Biochemist: What is the starting design, and how does it sit on its target?

The target, a DUF6291 domain-containing protein from Bacillota: MNRKKSFILYHDYRQHLELLSDEEKGKLLMALFEYSEDGVIPDFDGMLKMAFSFIKAQIDRDAAKYAAVCEKNRENIQRRWKKEDAEA

The starting nanobody, numbered sequentially along its chain: QVQLVESGGGLVQPGGSLRLSCAASGSTINFNLWGWYRQAPGEQRESVASMDSSGKASYADSVKGRFTISRDNAKNTVALQMNSLKPEDTAVYYCHAARYTAFGASHYWGQGTQVTVSS

The two are predicted to dock like this:
Amino acid sequence: MNRKKSFILYHDYRQHLELLSDEEKGKLLMALFEYSEDGVIPDFDGMLKMAFSFIKAQIDRDAAKYAAVCEKNRENIQRRWKKEDAEA
Amino acid sequence: QVQLVESGGGLVQPGGSLRLSCAASGSTINFNLWGWYRQAPGEQRESVASMDSSGKASYADSVKGRFTISRDNAKNTVALQMNSLKPEDTAVYYCHAARYTAFGASHYWGQGTQVTVSS
Repeated sequence: MNRKKSFILYHDYRQHLELLSDEEKGKLLMALFEYSEDGVIPDFDGMLKMAFSFIKAQIDRDAAKYAAVCEKNRENIQRRWKKEDAEA
Repeated sequence: QVQLVESGGGLVQPGGSLRLSCAASGSTINFNLWGWYRQAPGEQRESVASMDSSGKASYADSVKGRFTISRDNAKNTVALQMNSLKPEDTAVYYCHAARYTAFGASHYWGQGTQVTVSS
């Protein structure tokens, strides 16, 4: 399936991130990239662990939605090509 | 309805000790993060200590070795033992509990208890 080239940080996350130090915010950001790109799960604890797990869950849901849309689009394109071939 | 109530604050001399306690009441919500925050006048609230559901504790660098967070499951309380107190520890201390799920997060705060460290 097609992999997303991005992930979304929702405005609702701000309230959770504001509980983190600036250093923790930086660690979180890079961990989200590594997770989204390579599936790497960091060894975090405390609030940092909770923020990561919460955002990861949404990344996973968004990725599943994207994959479903890509599959539907592929099916529509293939159906159109089969129809055009039959008319030729 | 969940309520967090702090106790144990007060005035103490530098080098002294205080033990803060926080009782959770209301429903039997399974919190997965507990902590203590503090806020001095004109400053942002900052994390002091936290404990996750595995029992792992984390501390701000400024309090490591002096403060200890603990839970008493039988009493449904969380505590902060504060030793070797310094004037810079003067703040309102807030009990914090959270429940994170895959779909949402809820945060619960106590009303705060004043800790004043002054000679």

Structural biologist: Every structure and binding outcome here is computed, not measured. The nanobody covers a mostly helical surface. Its Asn32, Leu33 and Tyr100 gather around target Met50, while Asp52 and Lys56 form salt bridges with target Lys49 and Asp45. Its Tyr100 and His107 hydrogen-bond to target His16, Ala102 and Phe103 meet target Arg61, and His107 and Trp109 rest against target Leu19. This is our initial baseline.

Biochemist: What happens with p.Lys56Arg in CDR2 and p.Thr101Arg in CDR3?

Structural biologist: Predicted binding is reduced, and the design cannot be placed reliably. Lys56 pairs with target Asp45 in the baseline, while Thr101 grazes target Phe54. Arginine preserves the charge at 56 and adds bulk and charge at 101, but the cause remains unclear.

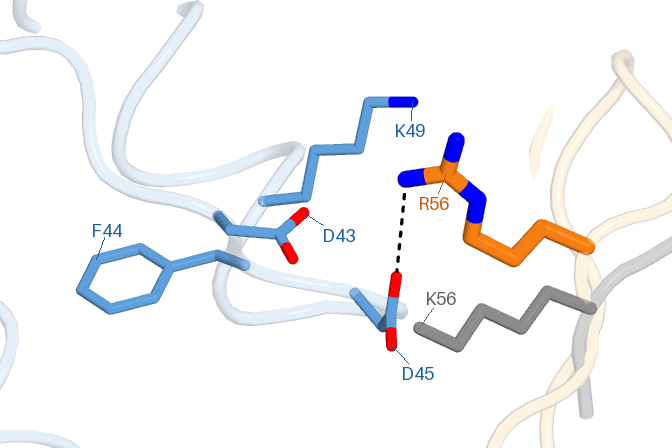
Position 56 in p.Lys56Arg near target Asp45 and Lys49, with the old side chain gray, the new one orange and target residues blue. In every panel, a dashed line is a polar contact in that particular model; the description keeps to bonds found in a majority of the models.

Biochemist: And p.Ser54Asp in CDR2 with p.Ala105Met in CDR3?

Structural biologist: Predicted binding is greatly improved, making this the baseline. Neither residue at binder position 54 has a lasting contact. Ala105 only brushes target His16 and Phe54, whereas methionine lies against both, plus Met47 and Met50. Binder Ala98 also gains target Met50, though Tyr100 loses Met47. Filling this hydrophobic patch plausibly helps, but the changes are not tested separately.

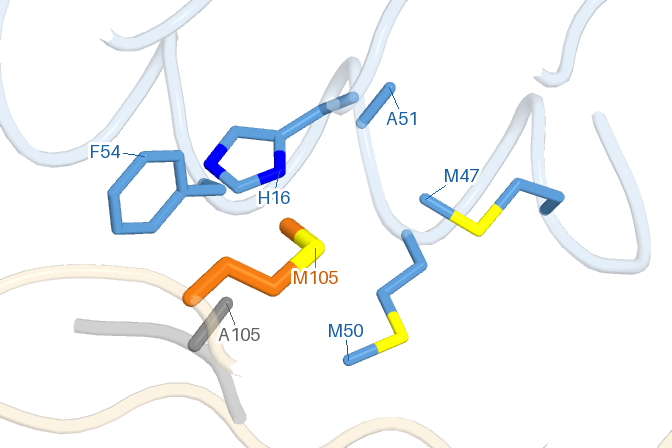
The p.Ala105Met site among target His16, Met47, Met50 and Phe54.

Biochemist: What about p.Ala98Val and p.His107Leu, both in CDR3?

Structural biologist: They leave predicted binding reduced. Leucine keeps contact with target Leu19 but cannot reproduce histidine's hydrogen bond to target His16, and it loses Met47. Val98 only skims target Met50, where alanine sits snugly, and binder Asn32 loses that residue too.

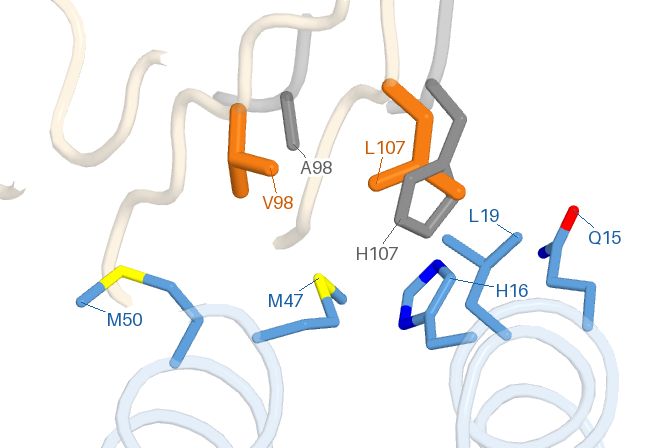
Changes p.His107Leu and p.Ala98Val with target His16, Leu19, Met47 and Met50.

Biochemist: How do p.Ser58Ala in CDR2 and p.Gly104Asp in CDR3 fare?

Structural biologist: Predicted binding is essentially unchanged, so the baseline stays. Before and after, position 58 just brushes target Asp45 and 104 just brushes target Phe54. Both look peripheral here.

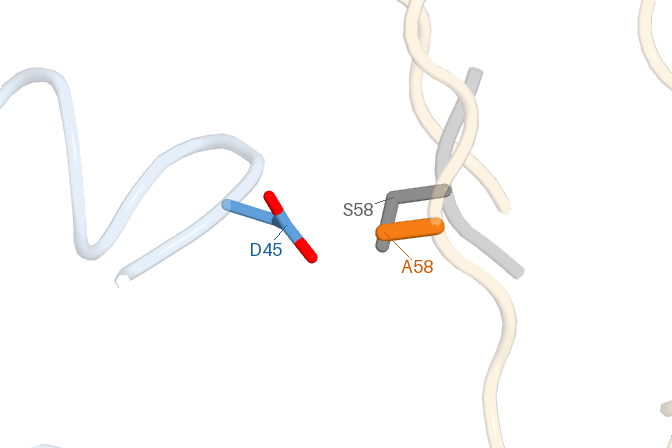
The p.Ser58Ala site beside target Asp45.

Biochemist: Suppose we take p.Gly104Thr with p.His107Gly.

Structural biologist: Predicted binding is sharply reduced. Thr104 stays marginal, while Gly107, lacking a side chain, gives up target His16, Leu19 and Met47. Binder Met105 gains a backbone hydrogen bond to target His16 but loses Met47, and binder Asn32 and Ala98 leave target Met50. Removing histidine is the likelier cause.

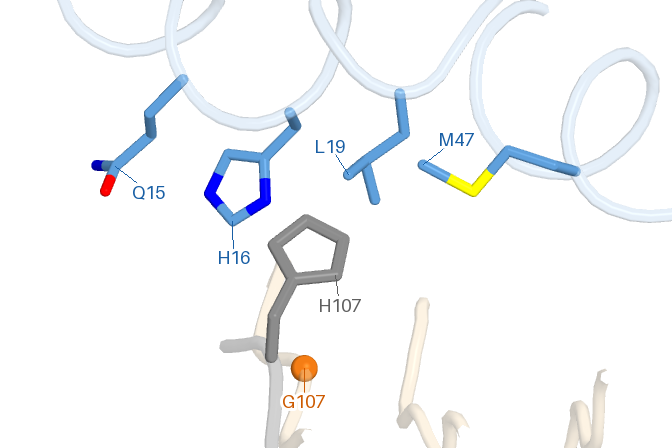
Position 107 in p.His107Gly, facing target His16, Leu19 and Met47.

Biochemist: And p.Ala98Val with p.His107Lys?

Structural biologist: Here too, predicted binding is greatly reduced. Lysine hydrogen-bonds to the backbone of target Gln15 in place of histidine's contacts. Val98 shifts from target Met50 to Met47, and binder Tyr100 loses Met50. A flexible, charged chain seems a poor substitute for the ring, even with a new salt bridge from binder Asp54 to target Lys49.

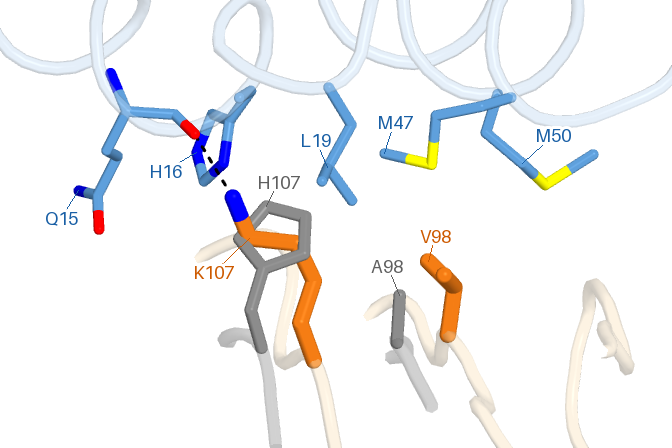
Changes p.His107Lys and p.Ala98Val near target Gln15, His16, Met47 and Met50.

Biochemist: What comes of p.Ser50Arg in CDR2 with p.Gly104Leu?

Structural biologist: Predicted binding is reduced. Serine hardly reaches target Gly46, whereas arginine finds target Glu24 for a salt bridge, the Leu19 backbone and Met47. Leu104 stays marginal. However, binder Ala98, Tyr100 and Met105 lose target Met50, Phe54 and Met47 respectively, so the polar gains may cost hydrophobic fit.

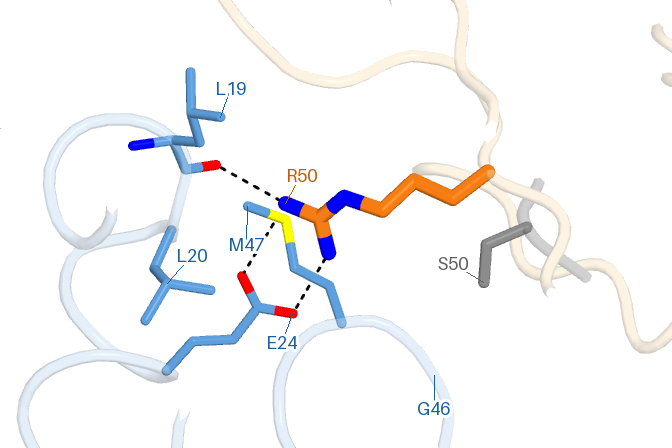
The p.Ser50Arg site with target Leu19, Glu24, Gly46 and Met47.

Biochemist: And p.Ser50Val with p.Asp52Tyr, both in CDR2?

Structural biologist: Predicted binding is heavily reduced, with no dependable placement. In the baseline, these positions lightly touch target Gly46 and Lys49. Added bulk or the lost negative charge could be responsible, but the contacts cannot tell us.

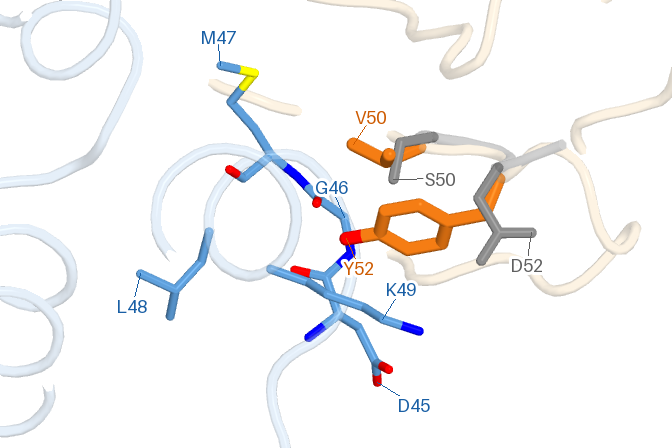
Changes p.Asp52Tyr and p.Ser50Val laid onto the baseline pose, near target Gly46 and Lys49.

Biochemist: What about p.Lys56Asn with p.His107Thr?

Structural biologist: Predicted binding is again greatly reduced, and the complex is uncertain. Asparagine cannot form lysine's salt bridge with target Asp45, and threonine is probably too short to span target His16, Leu19 and Met47. Either could matter.

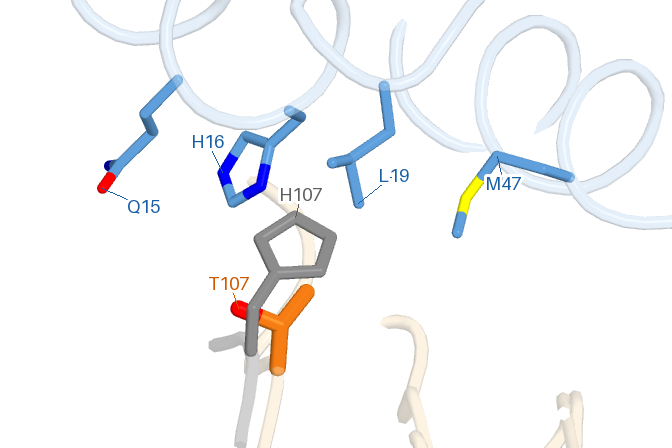
Position 107 in p.His107Thr, with target His16, Leu19 and Met47.

Biochemist: How about p.Tyr100Ile and p.Ala102Pro in CDR3?

Structural biologist: Predicted binding is improved, and both changes enter the baseline. Isoleucine lies against target Met50 and Phe54 just as tyrosine does, and position 102 has no persistent contact in either design. Proline may stiffen the loop, or isoleucine may fit more neatly, but the contacts do not explain the gain.

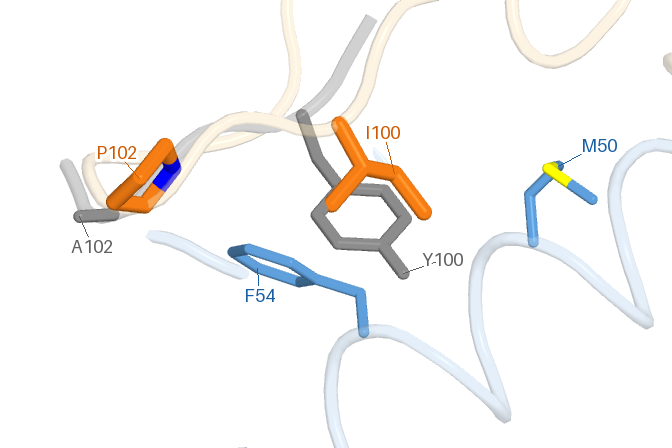
Changes p.Tyr100Ile and p.Ala102Pro beside target Met50 and Phe54.

Biochemist: And p.Trp34Met in CDR1 with p.Gly104Gln?

Structural biologist: With these, predicted binding is improved, and both carry forward. Position 34 stays clear of the target, and 104 still only grazes target Phe54. Elsewhere, framework Tyr37 gains a hydrogen bond to the target Leu19 backbone, and binder Ser58 gains one to target Asp45 as Lys56 loses its salt bridge. The effect looks indirect, perhaps a resettling of the nanobody.

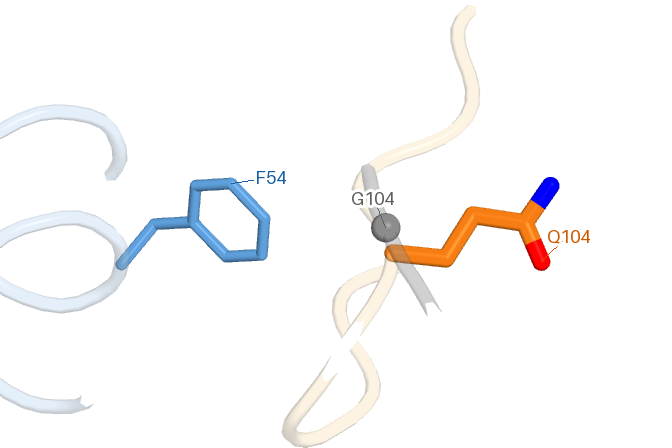
The p.Gly104Gln site next to target Phe54.

Biochemist: What follows from p.Leu33Ser in CDR1 with p.Ile100Tyr?

Structural biologist: Predicted binding is strongly reduced. Leucine covers target Gly46, Met47 and Met50, while small, polar serine scarcely reaches Met50. Tyr100 trades target Met50 for target Ser53, and the polar links from binder Tyr37 and Asp52 disappear. Earlier baselines accommodate Tyr100, so I suspect losing leucine matters more.

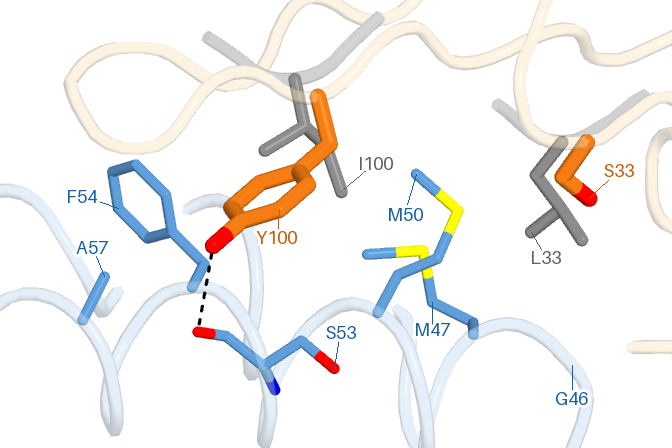
Changes p.Ile100Tyr and p.Leu33Ser around target Met47, Met50, Ser53 and Phe54.

Biochemist: And p.Pro102Val with p.Met105Thr?

Structural biologist: Predicted binding is markedly reduced. Valine keeps the backbone hydrogen bond that Pro102 makes to target Arg61 in this baseline. Threonine retains target His16 but loses Met47 and Phe54, probably for lack of reach. Binder Phe103 also leaves target Arg61, and Tyr37 loses its hydrogen bond.

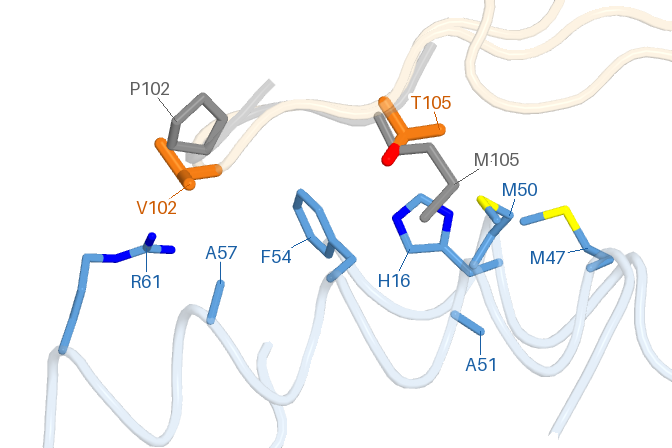
Changes p.Met105Thr and p.Pro102Val with target His16, Met47, Phe54 and Arg61.

Biochemist: What about p.Phe103Tyr and p.Ser106Phe in CDR3?

Structural biologist: Predicted binding is about the same, and the baseline stands. Either aromatic ring at 103 rests against target Arg61, and neither residue at 106 engages the target.

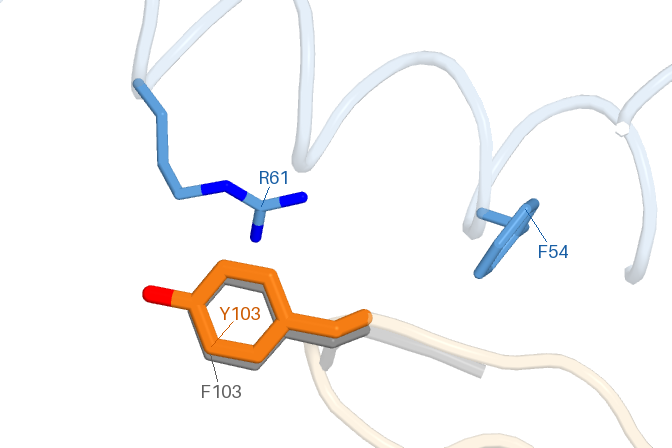
The p.Phe103Tyr site near target Phe54 and Arg61.

Biochemist: And p.Ala98Val with p.Phe103Tyr?

Structural biologist: Predicted binding is effectively unchanged, so neither is adopted. Tyrosine keeps target Arg61. Ala98 has no steady contact in this baseline, and valine adds only a light touch on target Met47.

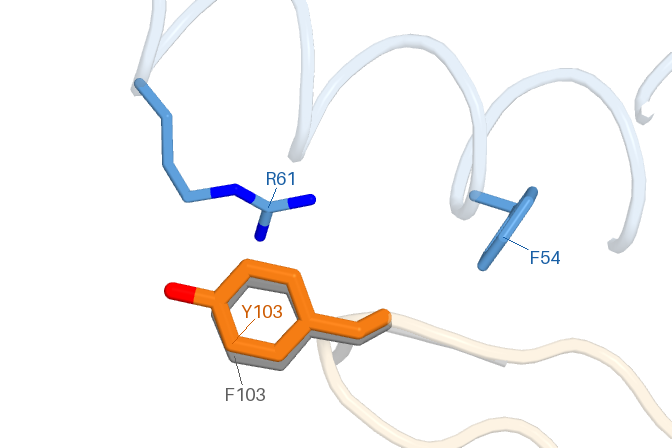
Position 103 in p.Phe103Tyr, with target Phe54 and Arg61.

Biochemist: What about p.Ala98Val with p.Ser106Phe?

Structural biologist: The baseline stays, with predicted binding virtually unchanged. Val98 brushes target Met47, and Phe106 remains uninvolved. As in the previous design, binder Lys56 gains a hydrogen bond to the target Phe44 backbone without evident benefit. Valine's tolerance here suggests that its earlier pairings suffer mainly from replacing His107, although the baseline differs.

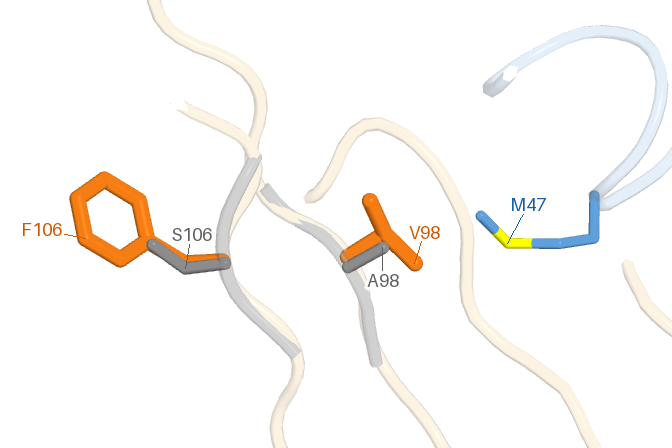
Changes p.Ala98Val and p.Ser106Phe near target Met47.

Biochemist: Which design is best overall?

Structural biologist: The one carrying p.Trp34Met, p.Ser54Asp, p.Tyr100Ile, p.Ala102Pro, p.Gly104Gln and p.Ala105Met. Its predicted binding is greatly improved over the start, and its interface is confidently modelled.

Its sequence: QVQLVESGGGLVQPGGSLRLSCAASGSTINFNLMGWYRQAPGEQRESVASMDSDGKASYADSVKGRFTISRDNAKNTVALQMNSLKPEDTAVYYCHAARITPFQMSHYWGQGTQVTVSS

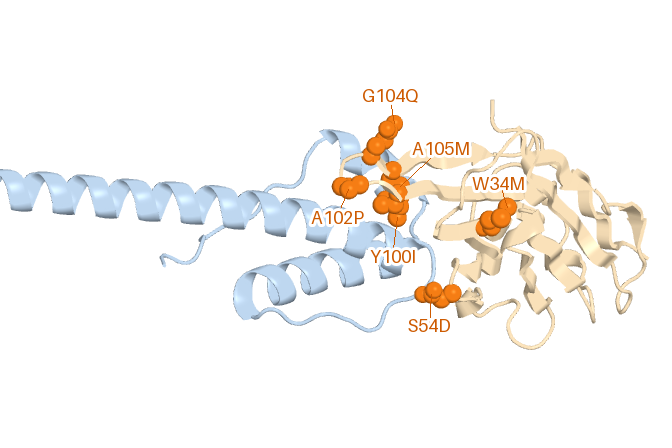
The whole final complex, with the target pale blue, the binder pale orange and side chains differing from the start as orange spheres.

Biochemist: So what does this target want from a binder?

Structural biologist: The predictions favor hydrophobic cover over target Met47, Met50 and Phe54, supplied by binder Leu33, a compact Ile100 and a long Met105. They favor histidine at 107, which hydrogen-bonds to target His16 while touching Leu19, with framework Tyr37 and Trp109 alongside. At the edges, they keep an aromatic residue at 103 against target Arg61, Asp52 opposite target Lys49, and Lys56 and Ser58 by target Asp45. Binder positions 98, 104 and 106 appear more permissive.

Since changes come in pairs, individual blame is inferred, but the predictions argue against small polar residues at binder positions 33 and 105, replacing His107 or Lys56, and enlarging Ser50. Extra polar contacts do not appear to compensate for disturbing the hydrophobic center.